# Designing a minibinder against a HutD-family protein from Acetoanaerobium

A tryptophan, set in a loop rich in serine and glycine, was the landmark of this site on the target, a HutD-family protein from Acetoanaerobium. Facing it was a minibinder of 72 residues. All structures and outcomes here came from a structural model, so they are plausible predictions that no experiment has checked.

Target sequence: MNYNLKIIHKEEYQTSYWSGGTTTQMLIFPEHSSYAVRNFAFRISSATVDLDKSEFTELKGINRYITPLDNLLRLTHNNKDFIDLQPFEVYNFSGGIPTTSYGKAKDFNLMLSEKASGNLESAKIDKVSTITLFKDTLEVAFENRFEILISPFHDLNIKLEDKDIILSKMDLLLVNANKPNASLDIEINCEEVAEILLCSISTT

Starting binder: SLAEVRAEVRRRLEELGLGLTEREMAILISALMEVYQASPAALEAILRILESLSPEDRRALAEAIIKDFNPF

The binder met the target with its second helix and its C-terminal loop. Along the helix, Arg23, Ala26, Ile27 and Ser30 lined the target's stretch from Ser16 to that tryptophan, Trp18, while Glu34 and Gln37 reached the target's Ala36 and Ser34. In the binder's loop, Phe69, Asn70, Pro71 and Phe72 gathered around Trp18. Each mutant was made from, and compared with, the best design up to that point, called the parent sequence.

1. A38E with F72V gave a predicted loss. The binder's Phe72 had filled a pocket formed by the target's Trp18, Ala47, Val49, Ser54 and Phe56, and the shorter valine reached only Trp18 and Phe56. Binder position 38 just grazed the target, before and after. An underfilled pocket seemed the likelier cause, though the replacements were not tested separately.

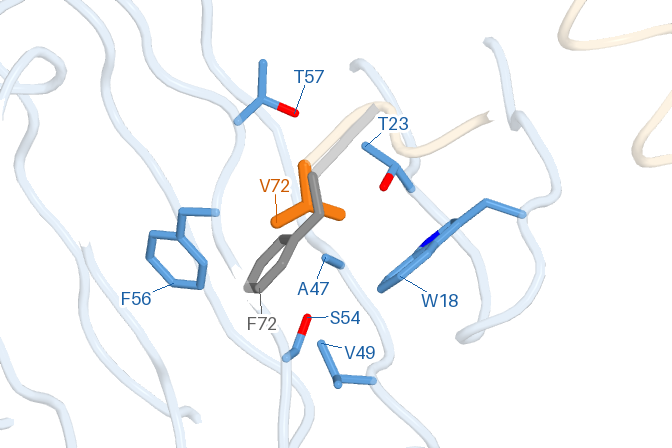
F72V, with the old side chain in gray, the new one in orange, and target residues including Trp18, Ala47, Val49 and Phe56 in blue. These views use one predicted model apiece and draw its polar contacts as dashes; some don't hold up in repeat predictions, and the text doesn't count them.

2. V35A with F72W produced a predicted gain, and this mutant became the parent sequence. Binder position 35 had no lasting contact with the target in either form. Trp72 kept the pocket's packing, extended it to the target's Glu55, Ser101 and Asp107, and hydrogen-bonded to Asp107, while its backbone switched partners from Thr57 to Arg64. Unlike phenylalanine, tryptophan has a ring NH to offer a carboxylate, which plausibly helped, although V35A may have contributed.

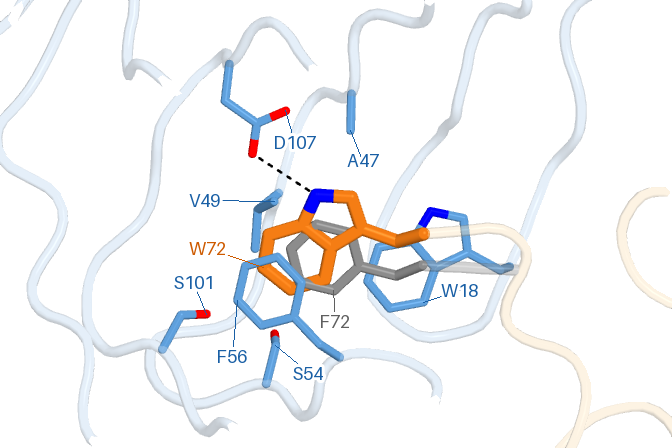
F72W among the target's Trp18, Val49, Phe56, Ser101 and Asp107.

3. N70F brought a large predicted loss. In the binder's loop, Asn70 had rested on the target's Trp18 and hydrogen-bonded through its side chain to the Glu55 backbone. Phenylalanine stayed on Trp18 but could not make that bond, and a backbone bond to the target's Tyr35 went too. The binder's neighbouring Pro71 let go of Thr23 and Arg43, suggesting that the ring had unsettled the loop.

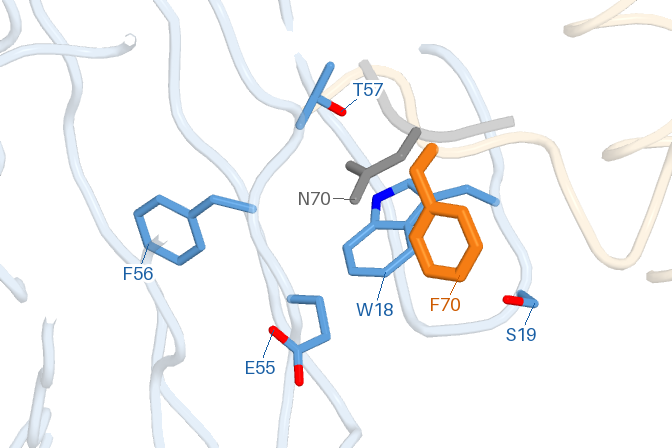
N70F beside the target's Trp18, Glu55 and Thr57.

4. Pairing N70W with P71Q led to a predicted loss. The binder's Trp70 spread onto the target's Ser19, Gly20 and Ser54 but gave up the hydrogen bonds to Tyr35 and Glu55. Next to it, Gln71 bonded through its backbone to the target's Thr23 instead of Arg43. The broader packing apparently did not make up for the lost bonds, or perhaps for proline's rigidity.

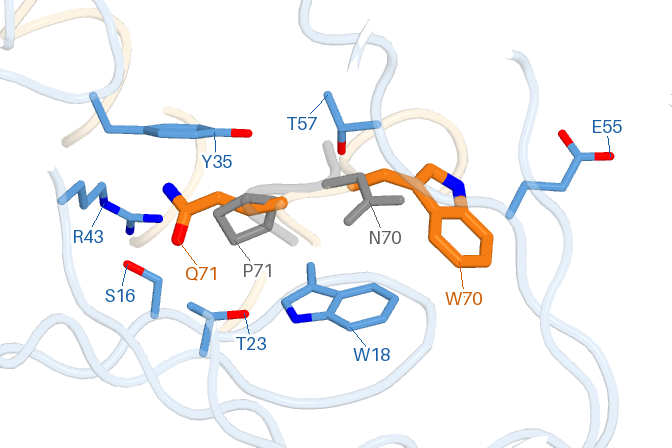
N70W and P71Q with the target's Trp18, Thr23, Tyr35, Arg43 and Glu55.

5. For A26K, the result was a predicted gain, and the lysine was carried forward. This position on the binder's helix lay against the target's Tyr17 with either side chain. Lysine's long aliphatic stem can cover more of an aromatic ring than a methyl group can, but no new partner appeared, so the contacts alone did not explain the gain.

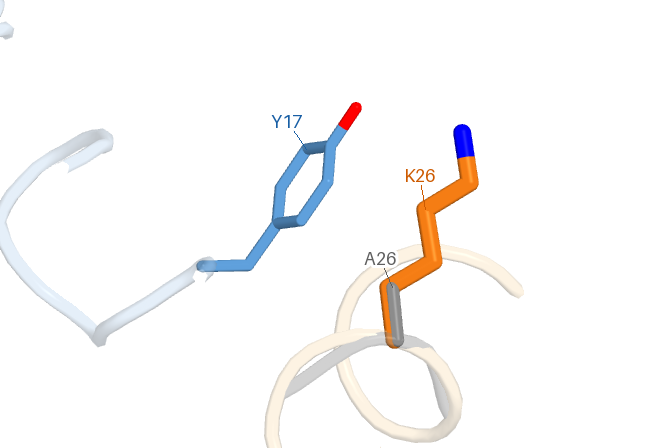
A26K next to the target's Tyr17.

6. S30D caused a large predicted loss. The binder's Ser30 had nestled against the target's Ser16 and Tyr17, hydrogen-bonding to the Tyr17 backbone. Aspartate retained a bond there but no longer packed against that residue. A charged group is costly to strip of water, and it was probably a poor fit so close to the target's strand.

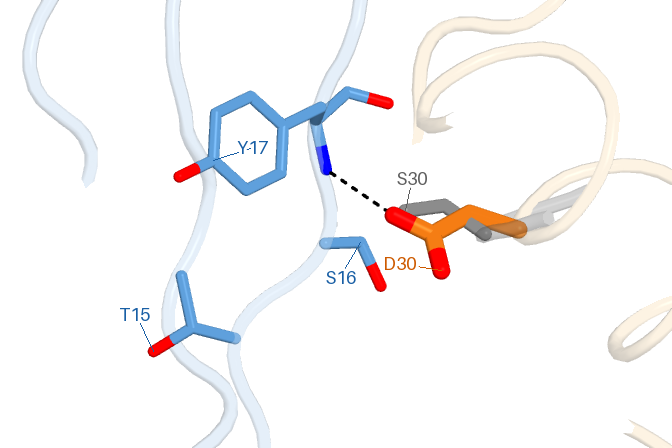
S30D alongside the target's Thr15, Ser16 and Tyr17.

7. With N70Y came a large predicted loss. Tyrosine still touched the target's Trp18 and even hydrogen-bonded to the Glu55 backbone, so that bond alone could not account for asparagine's advantage. Missing were the backbone bond to the target's Tyr35 and a side-chain bond to Thr57 seen in this parent sequence. Each aromatic replacement here had broken the Tyr35 link, hinting that bulk altered how the binder's loop sat.

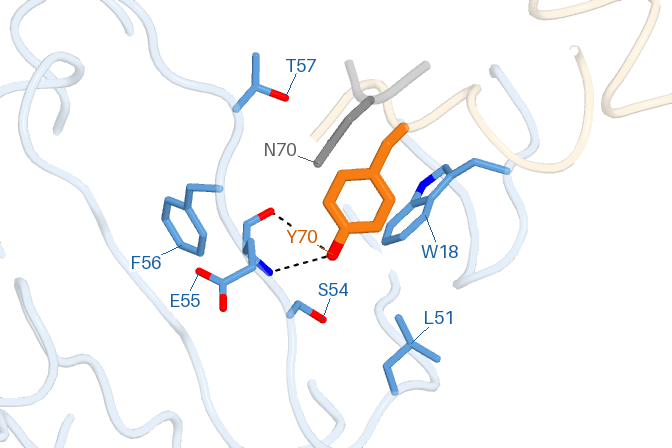
N70Y near the target's Trp18, Ser54, Glu55 and Thr57.

8. The I27H mutant showed a large predicted loss. Ile27, on the binder's helix, had leaned on the target's Tyr17 and Trp18. Histidine kept those neighbours and added Ser19, so vanished contacts were not the explanation. More likely, a flat, polar ring matched this aromatic surface less well than a branched hydrocarbon did.

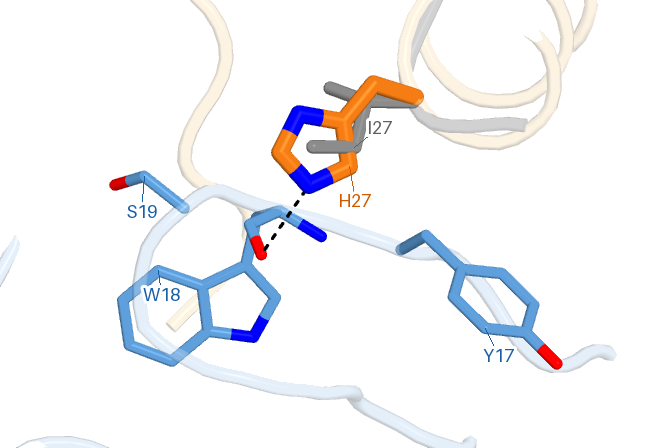
I27H against the target's Tyr17, Trp18 and Ser19.

9. E34F registered a predicted loss. The binder's Glu34 had hydrogen-bonded to the backbone of the target's Tyr35 and Ala36, at the start of a helix, where exposed NH groups typically welcome a carboxylate. Phenylalanine preserved the packing and also reached the target's Ser16, but it could accept none of those bonds, which probably outweighed the added contact.

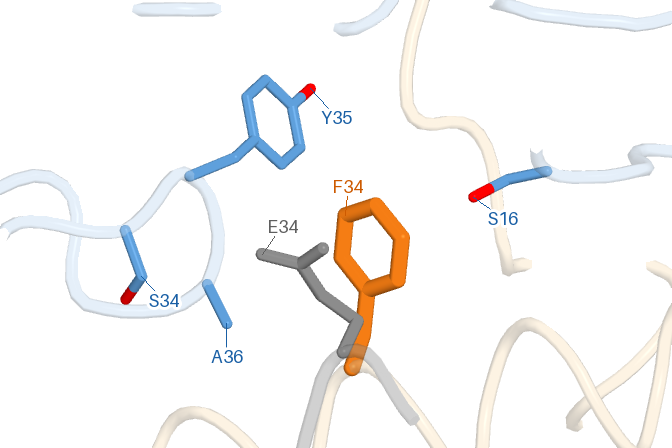
E34F with the target's Ser16, Ser34, Tyr35 and Ala36.

10. Together, L2A and F69M resulted in a large predicted loss. Leu2, in the binder's first helix, had only brushed the target's Gln14, and alanine made no stable contact. In the binder's loop, Phe69 had rested on the target's Ser16, whereas methionine merely skimmed that region. The binder's Glu34 also lost its bonds to the target backbone, so the disturbance seemed to spread, though it could not be assigned to either replacement.

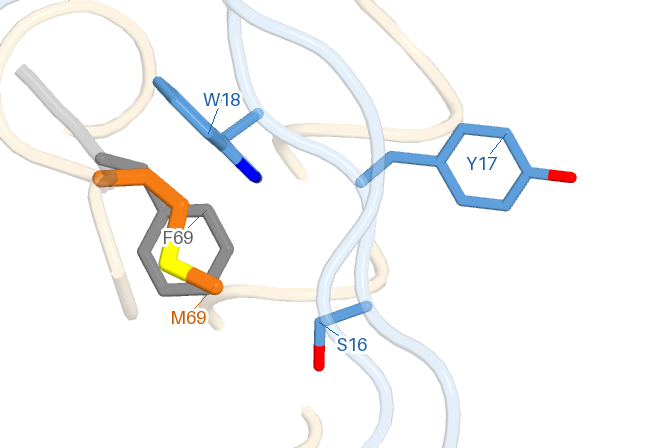
F69M beside the target's Ser16, Tyr17 and Trp18.

11. Q37R yielded a predicted gain and entered the parent sequence. From this spot on the binder's helix, glutamine and arginine alike hydrogen-bonded to the target's Gln14. Arginine's longer reach may have allowed better geometry, but the unchanged contacts left the reason open.

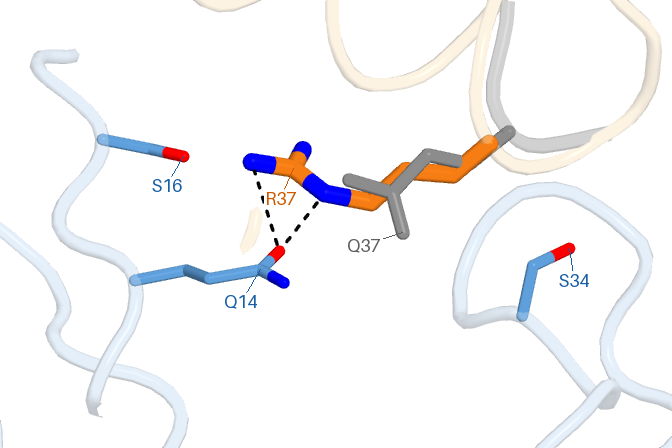
Q37R near the target's Gln14, Ser16 and Ser34.

12. A38G combined with W72R gave a predicted gain, and both replacements were kept. Binder position 38 remained at the fringe of the interface. Arg72 lay along the target's Trp18, Ala47, Val49 and Phe56, hydrogen-bonded to Ser54 and Ser101, and formed a salt bridge with Asp107. A hydrocarbon stem with a positive tip seemed well matched to a pocket that was partly greasy and partly acidic, although the glycine's share was unknown.

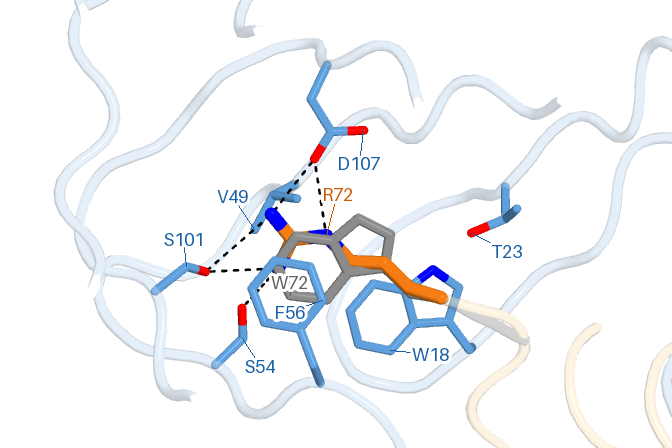
W72R among the target's Trp18, Ser54, Phe56, Ser101 and Asp107.

13. I27L came out as a predicted loss. Like histidine earlier, leucine held on to the target's Tyr17 and Trp18 and also touched Ser19. Meanwhile, the binder's Arg23 moved its hydrogen bond from the backbone of Trp18 to that of Ser19. Leucine is about as hydrophobic as isoleucine and differs in where it branches, so shape appeared to matter here as well.

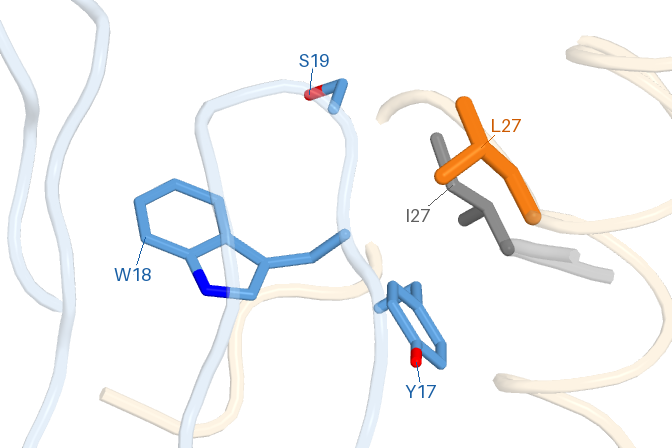
I27L facing the target's Tyr17, Trp18 and Ser19.

14. For E34Y with N70V, the predicted loss was large. The model could not place this mutant on the target reliably, so its contacts were unknown. The replacements removed the binder side chains that had bonded to the target backbone at Tyr35, Ala36 and Glu55, which may have loosened helix and loop at once.

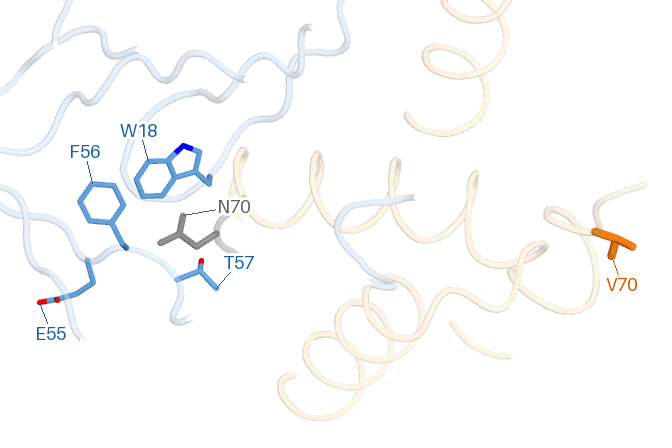
N70V, with the mutant laid onto the pose of the parent sequence, near the target's Trp18, Glu55, Phe56 and Thr57.

15. E34P and F69M together incurred a large predicted loss. Where the binder's Glu34 had held the target's Tyr35 and Ala36, proline made no persistent contact, and it also tends to distort a helix. Met69 settled on the target's Trp18 instead of Ser16. Either replacement could have done harm.

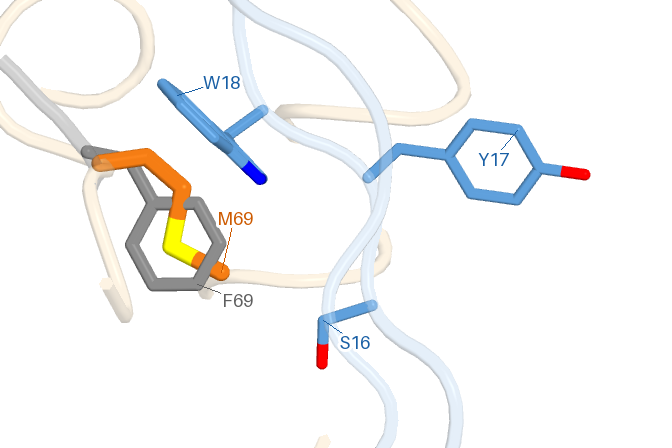
F69M with the target's Ser16, Tyr17 and Trp18 around it.

16. The mutant carrying S30M and G38M had a large predicted loss. The binder's Met30 still lay against the target's Ser16 and Tyr17 but lacked serine's hydrogen bond. Met38 gained contact with the target's Ala36, while the binder's Glu34 came away from Tyr35. The added bulk may have nudged the helix out of position, though neither methionine was tested alone.

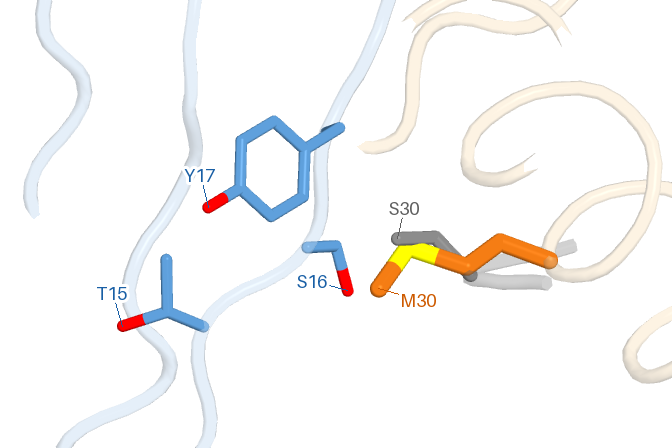
S30M next to the target's Thr15, Ser16 and Tyr17.

17. E34W ended in a large predicted loss. Tryptophan touched only the target's Tyr35, giving up the Ala36 packing and glutamate's bonds to the backbone. The binder's loop suffered too, as Asn70 and Pro71 lost their hold on Tyr35 and Pro71 its bond to the target's Arg43. As with phenylalanine, a ring seemed no substitute for the carboxylate, and this bigger one may also have crowded the loop.

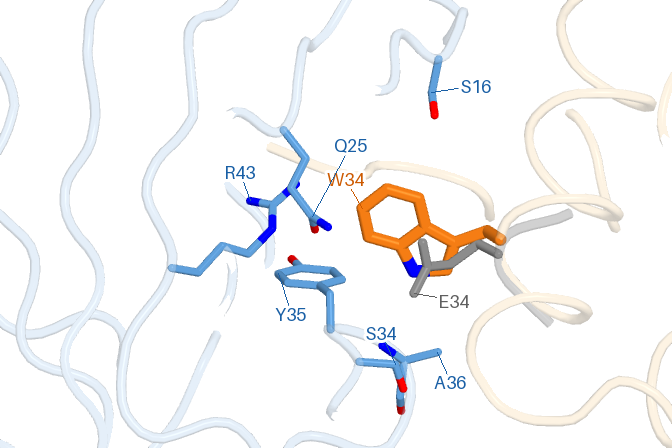
E34W among the target's Ser16, Tyr35, Ala36 and Arg43.

18. G38H plus F69V produced a large predicted loss. No trustworthy arrangement of the complex emerged, so there were no new contacts to explain it. In the parent sequence, Gly38 had grazed the target's Ser34 and Val37, and Phe69 had covered Ser16. Crowding by histidine and the shorter reach of valine were both possibilities.

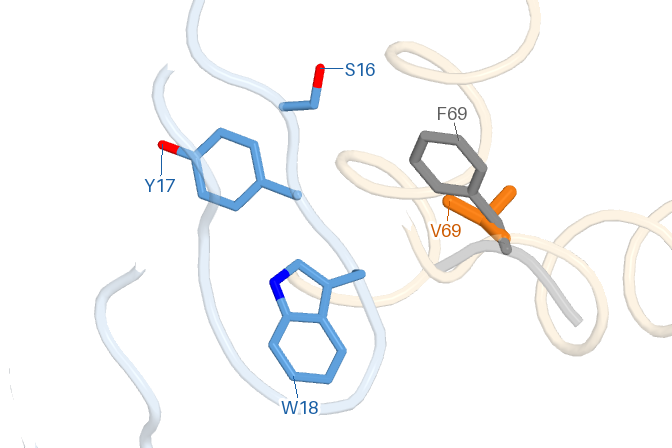
F69V shown with the target's Ser16, Tyr17 and Trp18.

The best design overall was mutant 12, which differed from the starting binder by A26K, V35A, Q37R, A38G and F72R. It represented a large predicted gain over the start, and its interface was modelled with confidence.

Final binder: SLAEVRAEVRRRLEELGLGLTEREMKILISALMEAYRGSPAALEAILRILESLSPEDRRALAEAIIKDFNPR

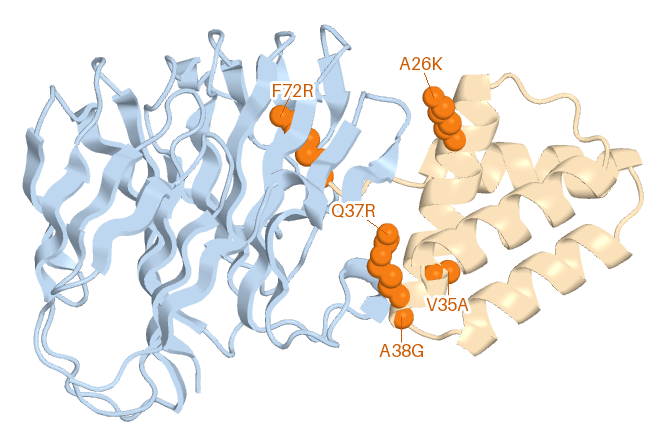
The whole final complex, with the target in pale blue, the binder in pale orange, and the side chains that differ from the start as orange spheres.

Taken together, the predictions favored a binder that surrounded the target's Trp18 and secured itself nearby with hydrogen bonds. At binder position 72, they favored a long side chain able to line the hydrophobic pocket and donate a bond to the target's Asp107. Arginine featured in the best design and valine in a predicted loss, though every replacement there came paired with another.

On the binder's helix, the preferred residues were isoleucine at 27 against the target's Tyr17 and Trp18, a small, neutral serine at 30 bonded to the Tyr17 backbone, and glutamate at 34 bonded to the backbone of Tyr35 and Ala36. Lysine at 26 and arginine at 37 each added a predicted gain, for less obvious reasons. In the binder's loop, the predictions favored a compact, polar asparagine at 70. Support for Phe69, Pro71 and a small residue at 38 came only from paired replacements.

The changes to avoid, by these predictions, were aromatic rings at binder positions 34 and 70, negative charge or bulk at 30, and histidine or even leucine at 27. Several of those reached additional target residues and still fared worse than a side chain of the fitting shape and polarity.